# A nanobody against acylphosphatase

The starting design is a nanobody that lays its CDR2 along a strand of the target, an acylphosphatase from the Terrabacteria group, while CDR3 reaches a neighbouring helix.

Target sequence: MKAFKGTVRGRVQGVGFRYSTRDVAIRLGLHGWVRNTPDGAVSVFAQGEEVAIDRFLEYLQEGPRVARVDAVMVDVVDIDLTLDRFEIR

Starting design: QVQLQESGGGLVQAGGSLRLSCAASERISSFGVMGWFRQGPGKEREFAAAINTGAVLFYYADSVKGRFTISRDNDKNTVYLQMNSLKPDDTAVYYCAANSRPLGLSELGAPNFEYWGQGTQVTVSS

This is the structural model for those sequences.
């Protein structure tokens, strides 16, 4: 089981990114959260099975159809045992 | 023969900065991933940072997040590690590493990297 905190930069707010991200995370069985940041990025925390995490990172590099993803910064972090679902924040 | 050559190591006081460079003998766009590992005194070699060469993905170990930045310059065939806010615990030999294919988050262990530099010493004094 792996966890990461990600920062997605580009044209990523106002394009359905958070809703699409939650949908993908739920289908992959991941727990965590996604939110917009004041500086225009999307911040995400995800944890789950290793293969699912790698599939999720593949998704984040693309995002929804109208998004343009320029960078995904991935910090490897510890599991947060308090998280039991994937939420938009 | 793929060759990786690190430079930029040295002695620095805590709070200081260093920039490490890794020059490759082949175009860095031909690797799926390049990155940095470090081995402190009495410790196992550990992952620090990596970048997928053809992608937008940048990986950082928790111990260096916010302080280290990996980057690349394709024209110079070089990958950099900018290290800021250095602490004595950052003292280590730093190794450049690369792999022909991209690696996922679960694959960033040392055994999965095919090519290695010889290392450069970074010493952070208090």
């Amino acid at each position: 089981m792996k966890a990461f905190k990600g920062t997605v930069r580009g044209r990523v707010q106002g394009v359905g990114f958070r809703y699409s991200t939650r949908d993908v995370a739920i289908r992959l069985g991941l727990h965590g959260w996604v939110r917009n940041t004041p500086d225009g990025a999307v911040s995400v925390f995800a944890q789950g099975e290793e293969v699912a995490i790698d599939r999720f990172l593949e998704y984040l590099q693309e995002g929804p159809r109208v998004a343009r993803v320029d960078a995904v910064m991935v910090d490897v972090v510890d599991i947060d045992l308090t998280l039991d679902r994937f939420e938009i924040r | 023969q793929v060759q990786l050559q690190e430079s930029g190591g040295g002695l620095v006081q805590a709070g200081g900065s260093l920039r490490l460079s890794c020059a490759a003998s082949e175009r860095i766009s031909s690797f799926g991933v390049m990155g940095w590992f470090r081995q402190g005194p009495g410790k196992e070699r550990e992952f620090a940072a990596a970048i997928n060469t053809g992608a937008v993905l940048f990986y950082y170990a928790d111990s260096v997040k916010g302080r280290f930045t990996i980057s690349r310059d394709n024209d110079k065939n070089t990958v950099y590690l900018q290290m800021n806010s250095l602490k004595p615990d950052d003292t280590a030999v730093y190794y450049c590493a690369a792999n022909s294919r991209p690696l996922g988050l679960s694959e960033l262990g040392a055994p999965n990297f095919e090519y290695w530099g010889q290392g450069t010493q970074v010493t952070v004094s208090s």

Every structure and binding outcome here is computed, not measured. Residues are numbered sequentially along each chain, without an antibody numbering scheme.

Binder Val56, Phe58 and Tyr60 form backbone hydrogen bonds with target Val72, Val74 and Val76, as strands do in a sheet. In CDR3, Leu105 rests against target Phe4, Ile53 and Leu57, and Ser106 hydrogen-bonds to target Asp54. Each variant is made from, and compared with, the best design so far, called the template.

## CDR2 and the target's strand

Q: Does A55V/L57F/G104L compromise predicted binding?

A: Yes, severely, and no reliable pose emerges. In the template, binder Leu57 sits against target Gln61 and Val72, while Ala55 and Gly104 only graze the target. All three side chains grow, so crowding is plausible, but no single edit can be blamed.

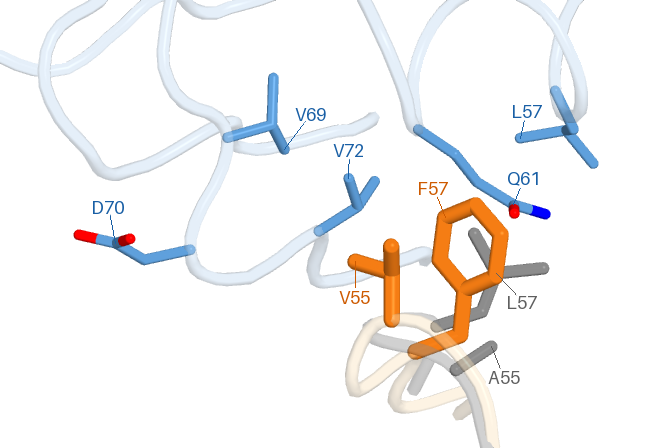
L57F and A55V near target Gln61 and Val72, with old side chains gray, new ones orange and target residues blue. In every panel, a dashed line is a polar contact in that particular model; the discussion ignores those that don't recur across predictions.

Q: Is V33A/V56K predicted to improve on the template?

A: Yes, and it becomes the template. Lys56 keeps valine's backbone pairing with target Val72 and adds hydrogen bonds to the backbone of target Gln61 and Val69. A long side chain ending in an amine suits exposed carbonyls, which may explain the gain. Position 33 in CDR1 makes no lasting contact, though an indirect contribution remains possible.

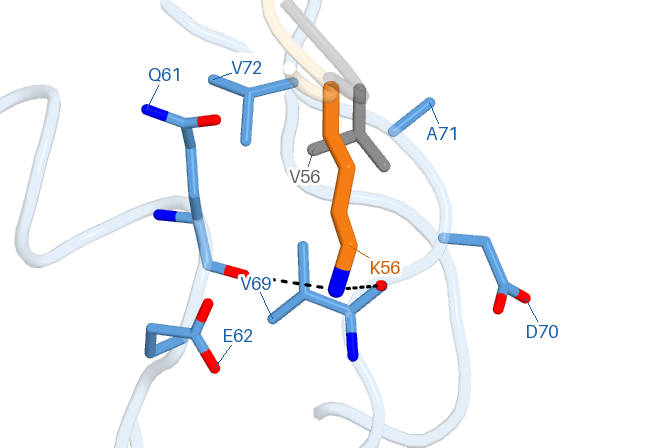
V56K among target Gln61, Val69, Asp70 and Val72.

Q: Is predicted binding worse or better with K56I/L105F?

A: Neither; it is about the same, and the template stays. Ile56 trades lysine's side-chain hydrogen bonds for nonpolar contact. Phe105 keeps leucine's partners and also reaches target Lys2, Leu57, Val74 and Val76. A loss at one site may offset a gain at the other.

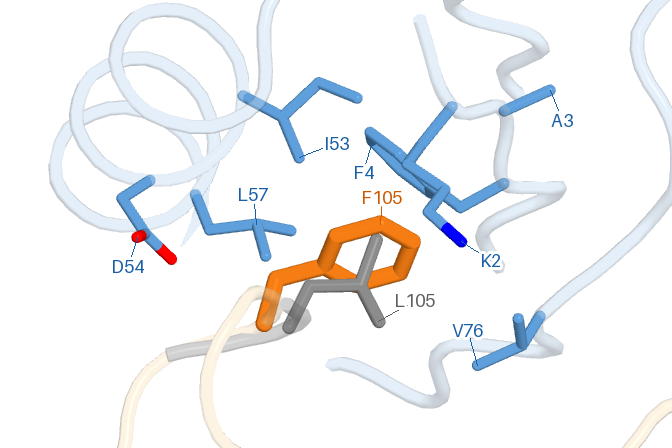
L105F beside target Lys2, Phe4, Ile53 and Leu57.

Q: Does L57K/F58M/G104P weaken modelled binding?

A: Yes, greatly, leaving no trustworthy pose. Lysine puts a charge where binder Leu57 meets target Leu57 and Val72, methionine replaces the ring lying on target Ala71 and Met73, and proline constrains the CDR3 backbone. Any of these could be responsible.

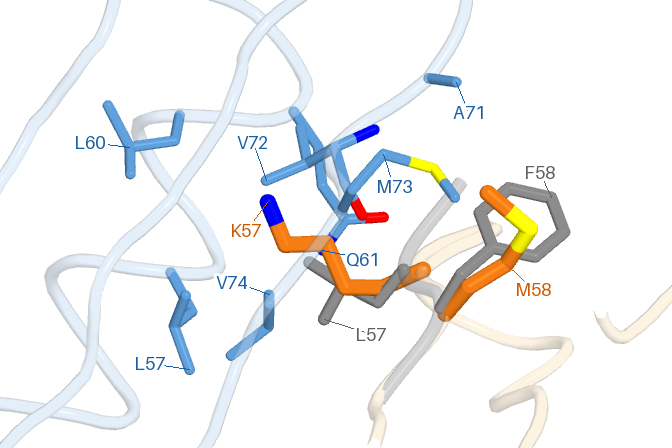
F58M and L57K, overlaid on the template's pose, near target Leu57, Val72 and Met73.

Q: Is Y59M/L108W expected to be an advance?

A: No, it is a large step backward. Binder Tyr59 rests on target Val74, whereas Met59 hardly reaches it, and Trp108 finds no steady partner. Binder Tyr60 also loses its backbone bond to Val74. Binder Lys65 gains a salt bridge with target Asp75, apparently too little to offset the loosened strand pairing.

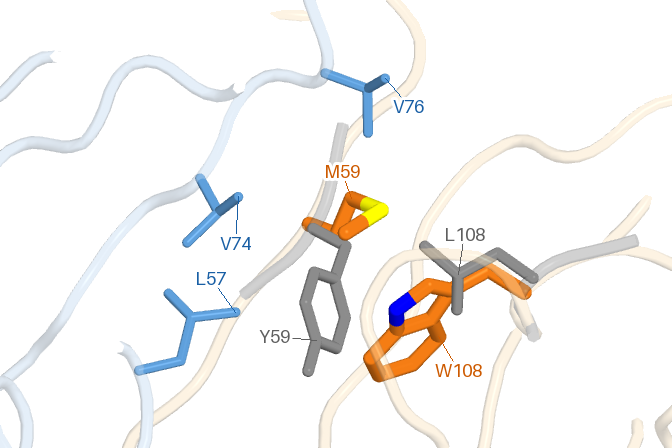
Y59M and L108W with target Leu57, Val74 and Val76.

Q: Does the prediction get worse or better with F58L/G104Y?

A: Much worse. Leu58 keeps the backbone bonds but loses phenylalanine's contact with target Ala71 and Met73. Tyr104 gains contact with target Asp54 and Glu58, so touching more of the helix does not guarantee a better design.

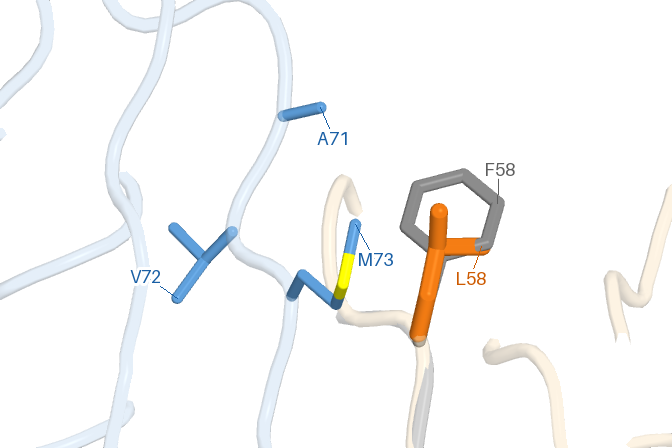
F58L beside target Ala71, Val72 and Met73.

## The outer loops and the strand's side chains

Q: Does G109R/N112Y compromise predicted binding?

A: No, it is essentially intact, and the template stays. Neither CDR3 position holds a steady target contact before or after, which probably explains why such large changes matter so little.

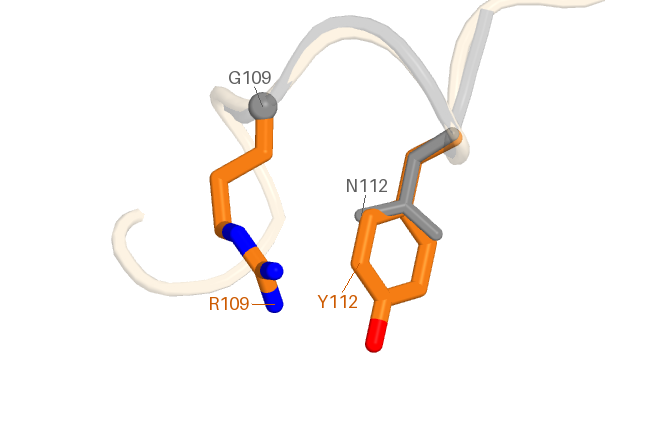
G109R and N112Y, with no target residue close enough to draw.

Q: Is G32S/Y59I predicted to beat the template?

A: Yes, and both edits carry forward. Ile59 keeps the contact with target Val74, and its branched, nonpolar side chain suits a strand. Ser32 in CDR1 has no steady partner. Elsewhere, binder Asn52 gains a hydrogen bond to target Gln61 as Lys56 loses one, and Ser106 adds a backbone bond to target Asp54. The benefit may come from this subtle reseating.

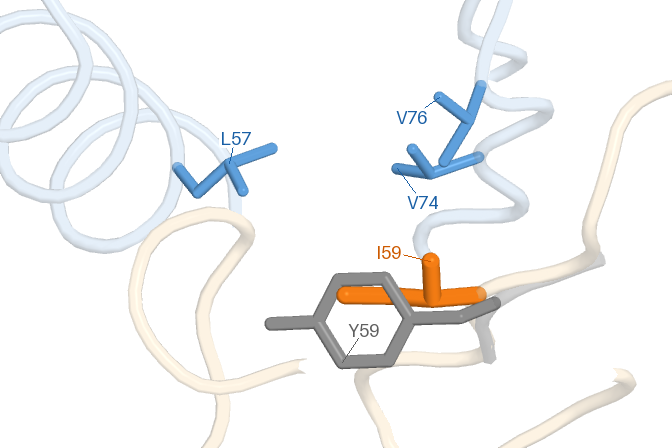
Y59I near target Leu57, Val74 and Val76.

Q: Is modelled binding worse or better with F58S/I59Y/S106G?

A: Worse. Ser58 preserves the strand pairing but leaves target Met73, and Gly106 gives up both hydrogen bonds to target Asp54. The restored Tyr59 still touches target Val74, so the two trimmed side chains seem the likelier causes.

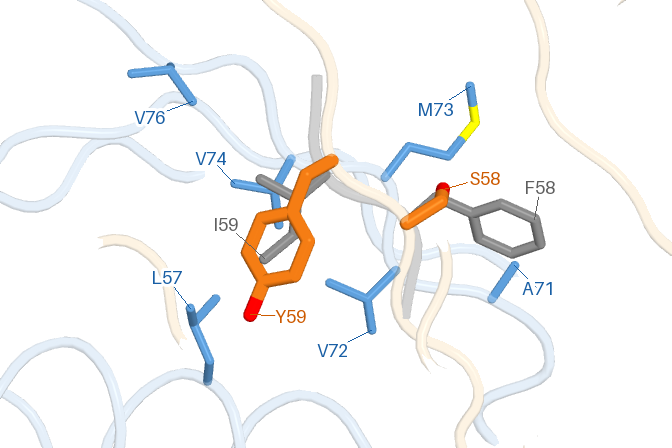
F58S and I59Y along target Val72, Met73 and Val74.

## The helix and the strand beside it

Q: Does G104Q/S106D harm predicted binding?

A: Yes, badly. Gln104 gains contact with target Asp54, but Asp106 replaces serine's hydrogen bonds to that residue with a nearby negative charge. It also lies against target Glu50, making repulsion a reasonable inference.

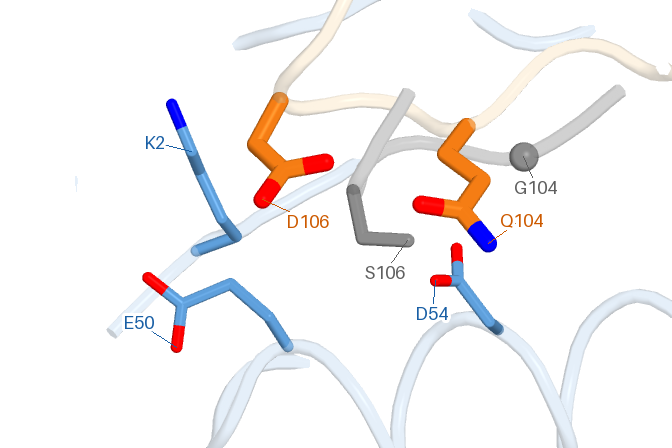
S106D and G104Q near target Glu50 and Asp54.

Q: Is F58G/S106G a predicted improvement?

A: No, it falls far behind, with no dependable pose. It removes the ring on target Met73 and the hydroxyl at target Asp54. Glycine also makes a strand more flexible, which could undermine the backbone pairing.

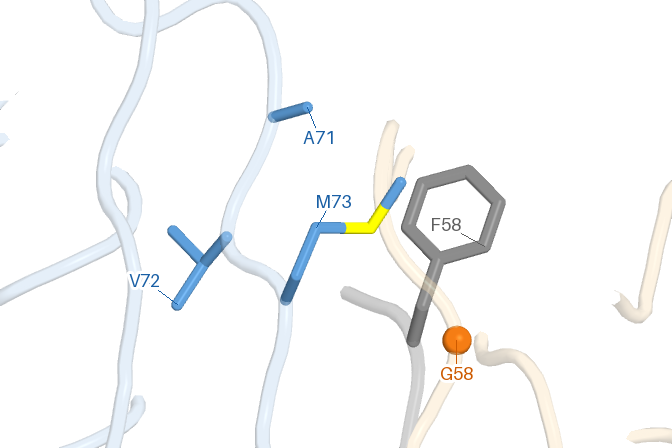
F58G, overlaid on the template's pose, beside target Ala71, Val72 and Met73.

Q: Is binding expected to be worse or better with L57R/G104W?

A: Far worse, and the model cannot place the binder with confidence. Arginine brings bulk and charge to leucine's spot against target Gln61 and Val72. Tryptophan needs room beside target Asp54 that glycine does not. Either could disrupt the fit.

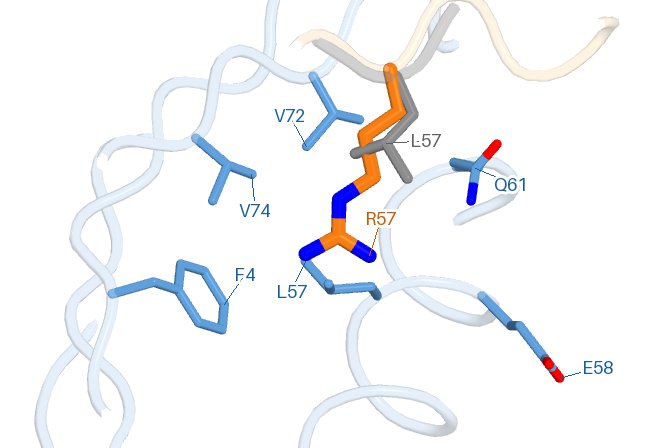
L57R, overlaid on the template's pose, among target Leu57, Gln61, Val72 and Val74.

Q: Does F58S/F113Y compromise modelled binding?

A: Yes, heavily. Ser58 again loses target Met73, while position 113 in CDR3 has no steady contact either way. Binder Ser106 also loses its bonds to target Asp54, and binder Asp62 its backbone bond to target Val76. The contacts do not settle why this drop exceeds that of the earlier Ser58 variant.

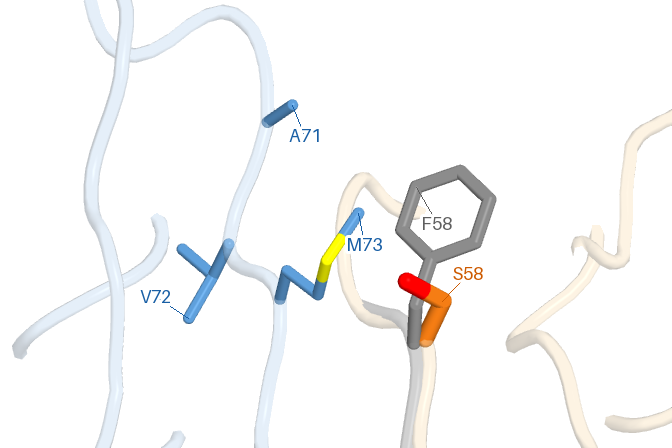
F58S next to target Ala71, Val72 and Met73.

## Around CDR2 and CDR3

Q: Is T53S/N99T/E107S predicted to improve on the template?

A: Yes, and all three edits are kept. None of these positions, 53 in CDR2 or 99 and 107 in CDR3, touches the target steadily before or after, so contacts do not explain the gain. Removing Glu107's charge might help near an acidic helix, but that is conjecture.

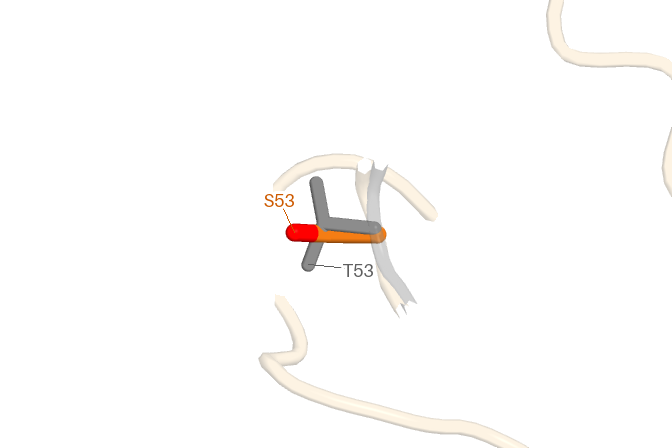
T53S, with no target residue near enough to show.

Q: Is predicted binding worse or better with L57N/L105R?

A: Much worse, with no credible pose. One leucine lay against target Gln61 and Val72, the other against target Phe4 and Ile53. Polar asparagine and charged arginine are probably poor substitutes on these largely nonpolar surfaces.

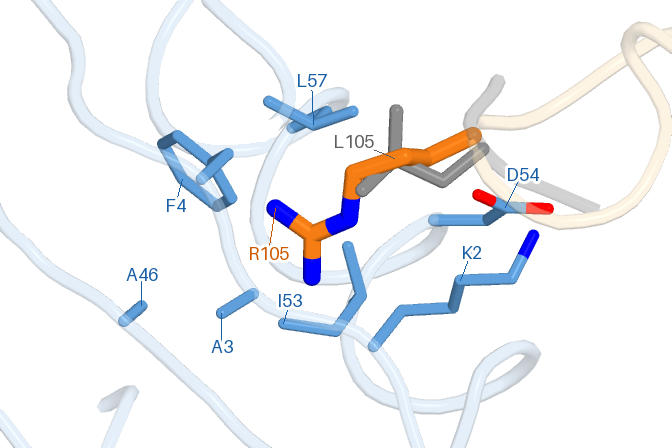
L105R, overlaid on the template's pose, near target Phe4, Ile53 and Asp54.

Q: Does F58L/G104Y/S106D weaken predicted binding?

A: Yes, sharply. Tyr104 gains a hydrogen bond to target Glu58, but Leu58 loses target Ala71 and Met73, and Asp106 again swaps hydrogen bonds to target Asp54 for a like charge.

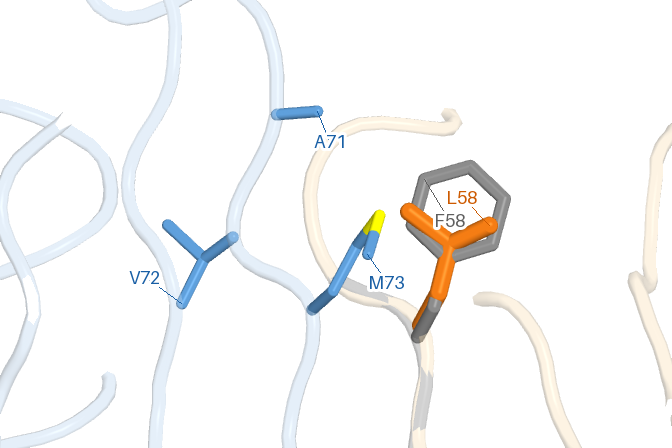
F58L alongside target Ala71, Val72 and Met73.

## The whole interface

The best design carries G32S/V33A/T53S/V56K/Y59I/N99T/E107S. It is predicted to bind far better than the starting design, with a confidently modelled interface.

Final design: QVQLQESGGGLVQAGGSLRLSCAASERISSFSAMGWFRQGPGKEREFAAAINSGAKLFIYADSVKGRFTISRDNDKNTVYLQMNSLKPDDTAVYYCAATSRPLGLSSLGAPNFEYWGQGTQVTVSS

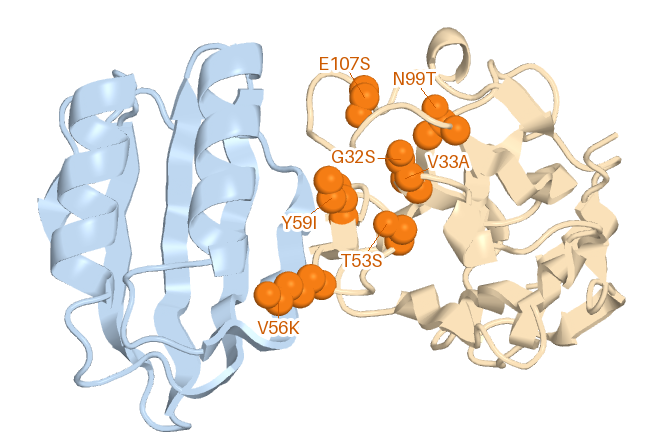
The final complex, with the target pale blue, the binder pale orange and the changed side chains as orange spheres.

The predictions favor a binder whose residues 56, 58, 60 and 62 pair their backbone with target Val72, Val74 and Val76. Along that strand they favor lysine at 56 for the backbone of target Gln61 and Val69, leucine at 57 against target Val72, phenylalanine at 58 over target Met73, and isoleucine at 59 on target Val74, where tyrosine also keeps contact. Binder Asn52 adds a hydrogen bond to target Gln61.

At the helix, they favor a nonpolar residue at 105, leucine or possibly phenylalanine, against target Phe4 and Ile53. Glycine at 104 and serine at 106 complete the fit beside target Asp54.

They disfavor an acid at 106, a charge at 105, and any tested replacement for Leu57, Phe58 or Gly104. Because every variant combines edits, these preferences are inferred from patterns rather than established one position at a time.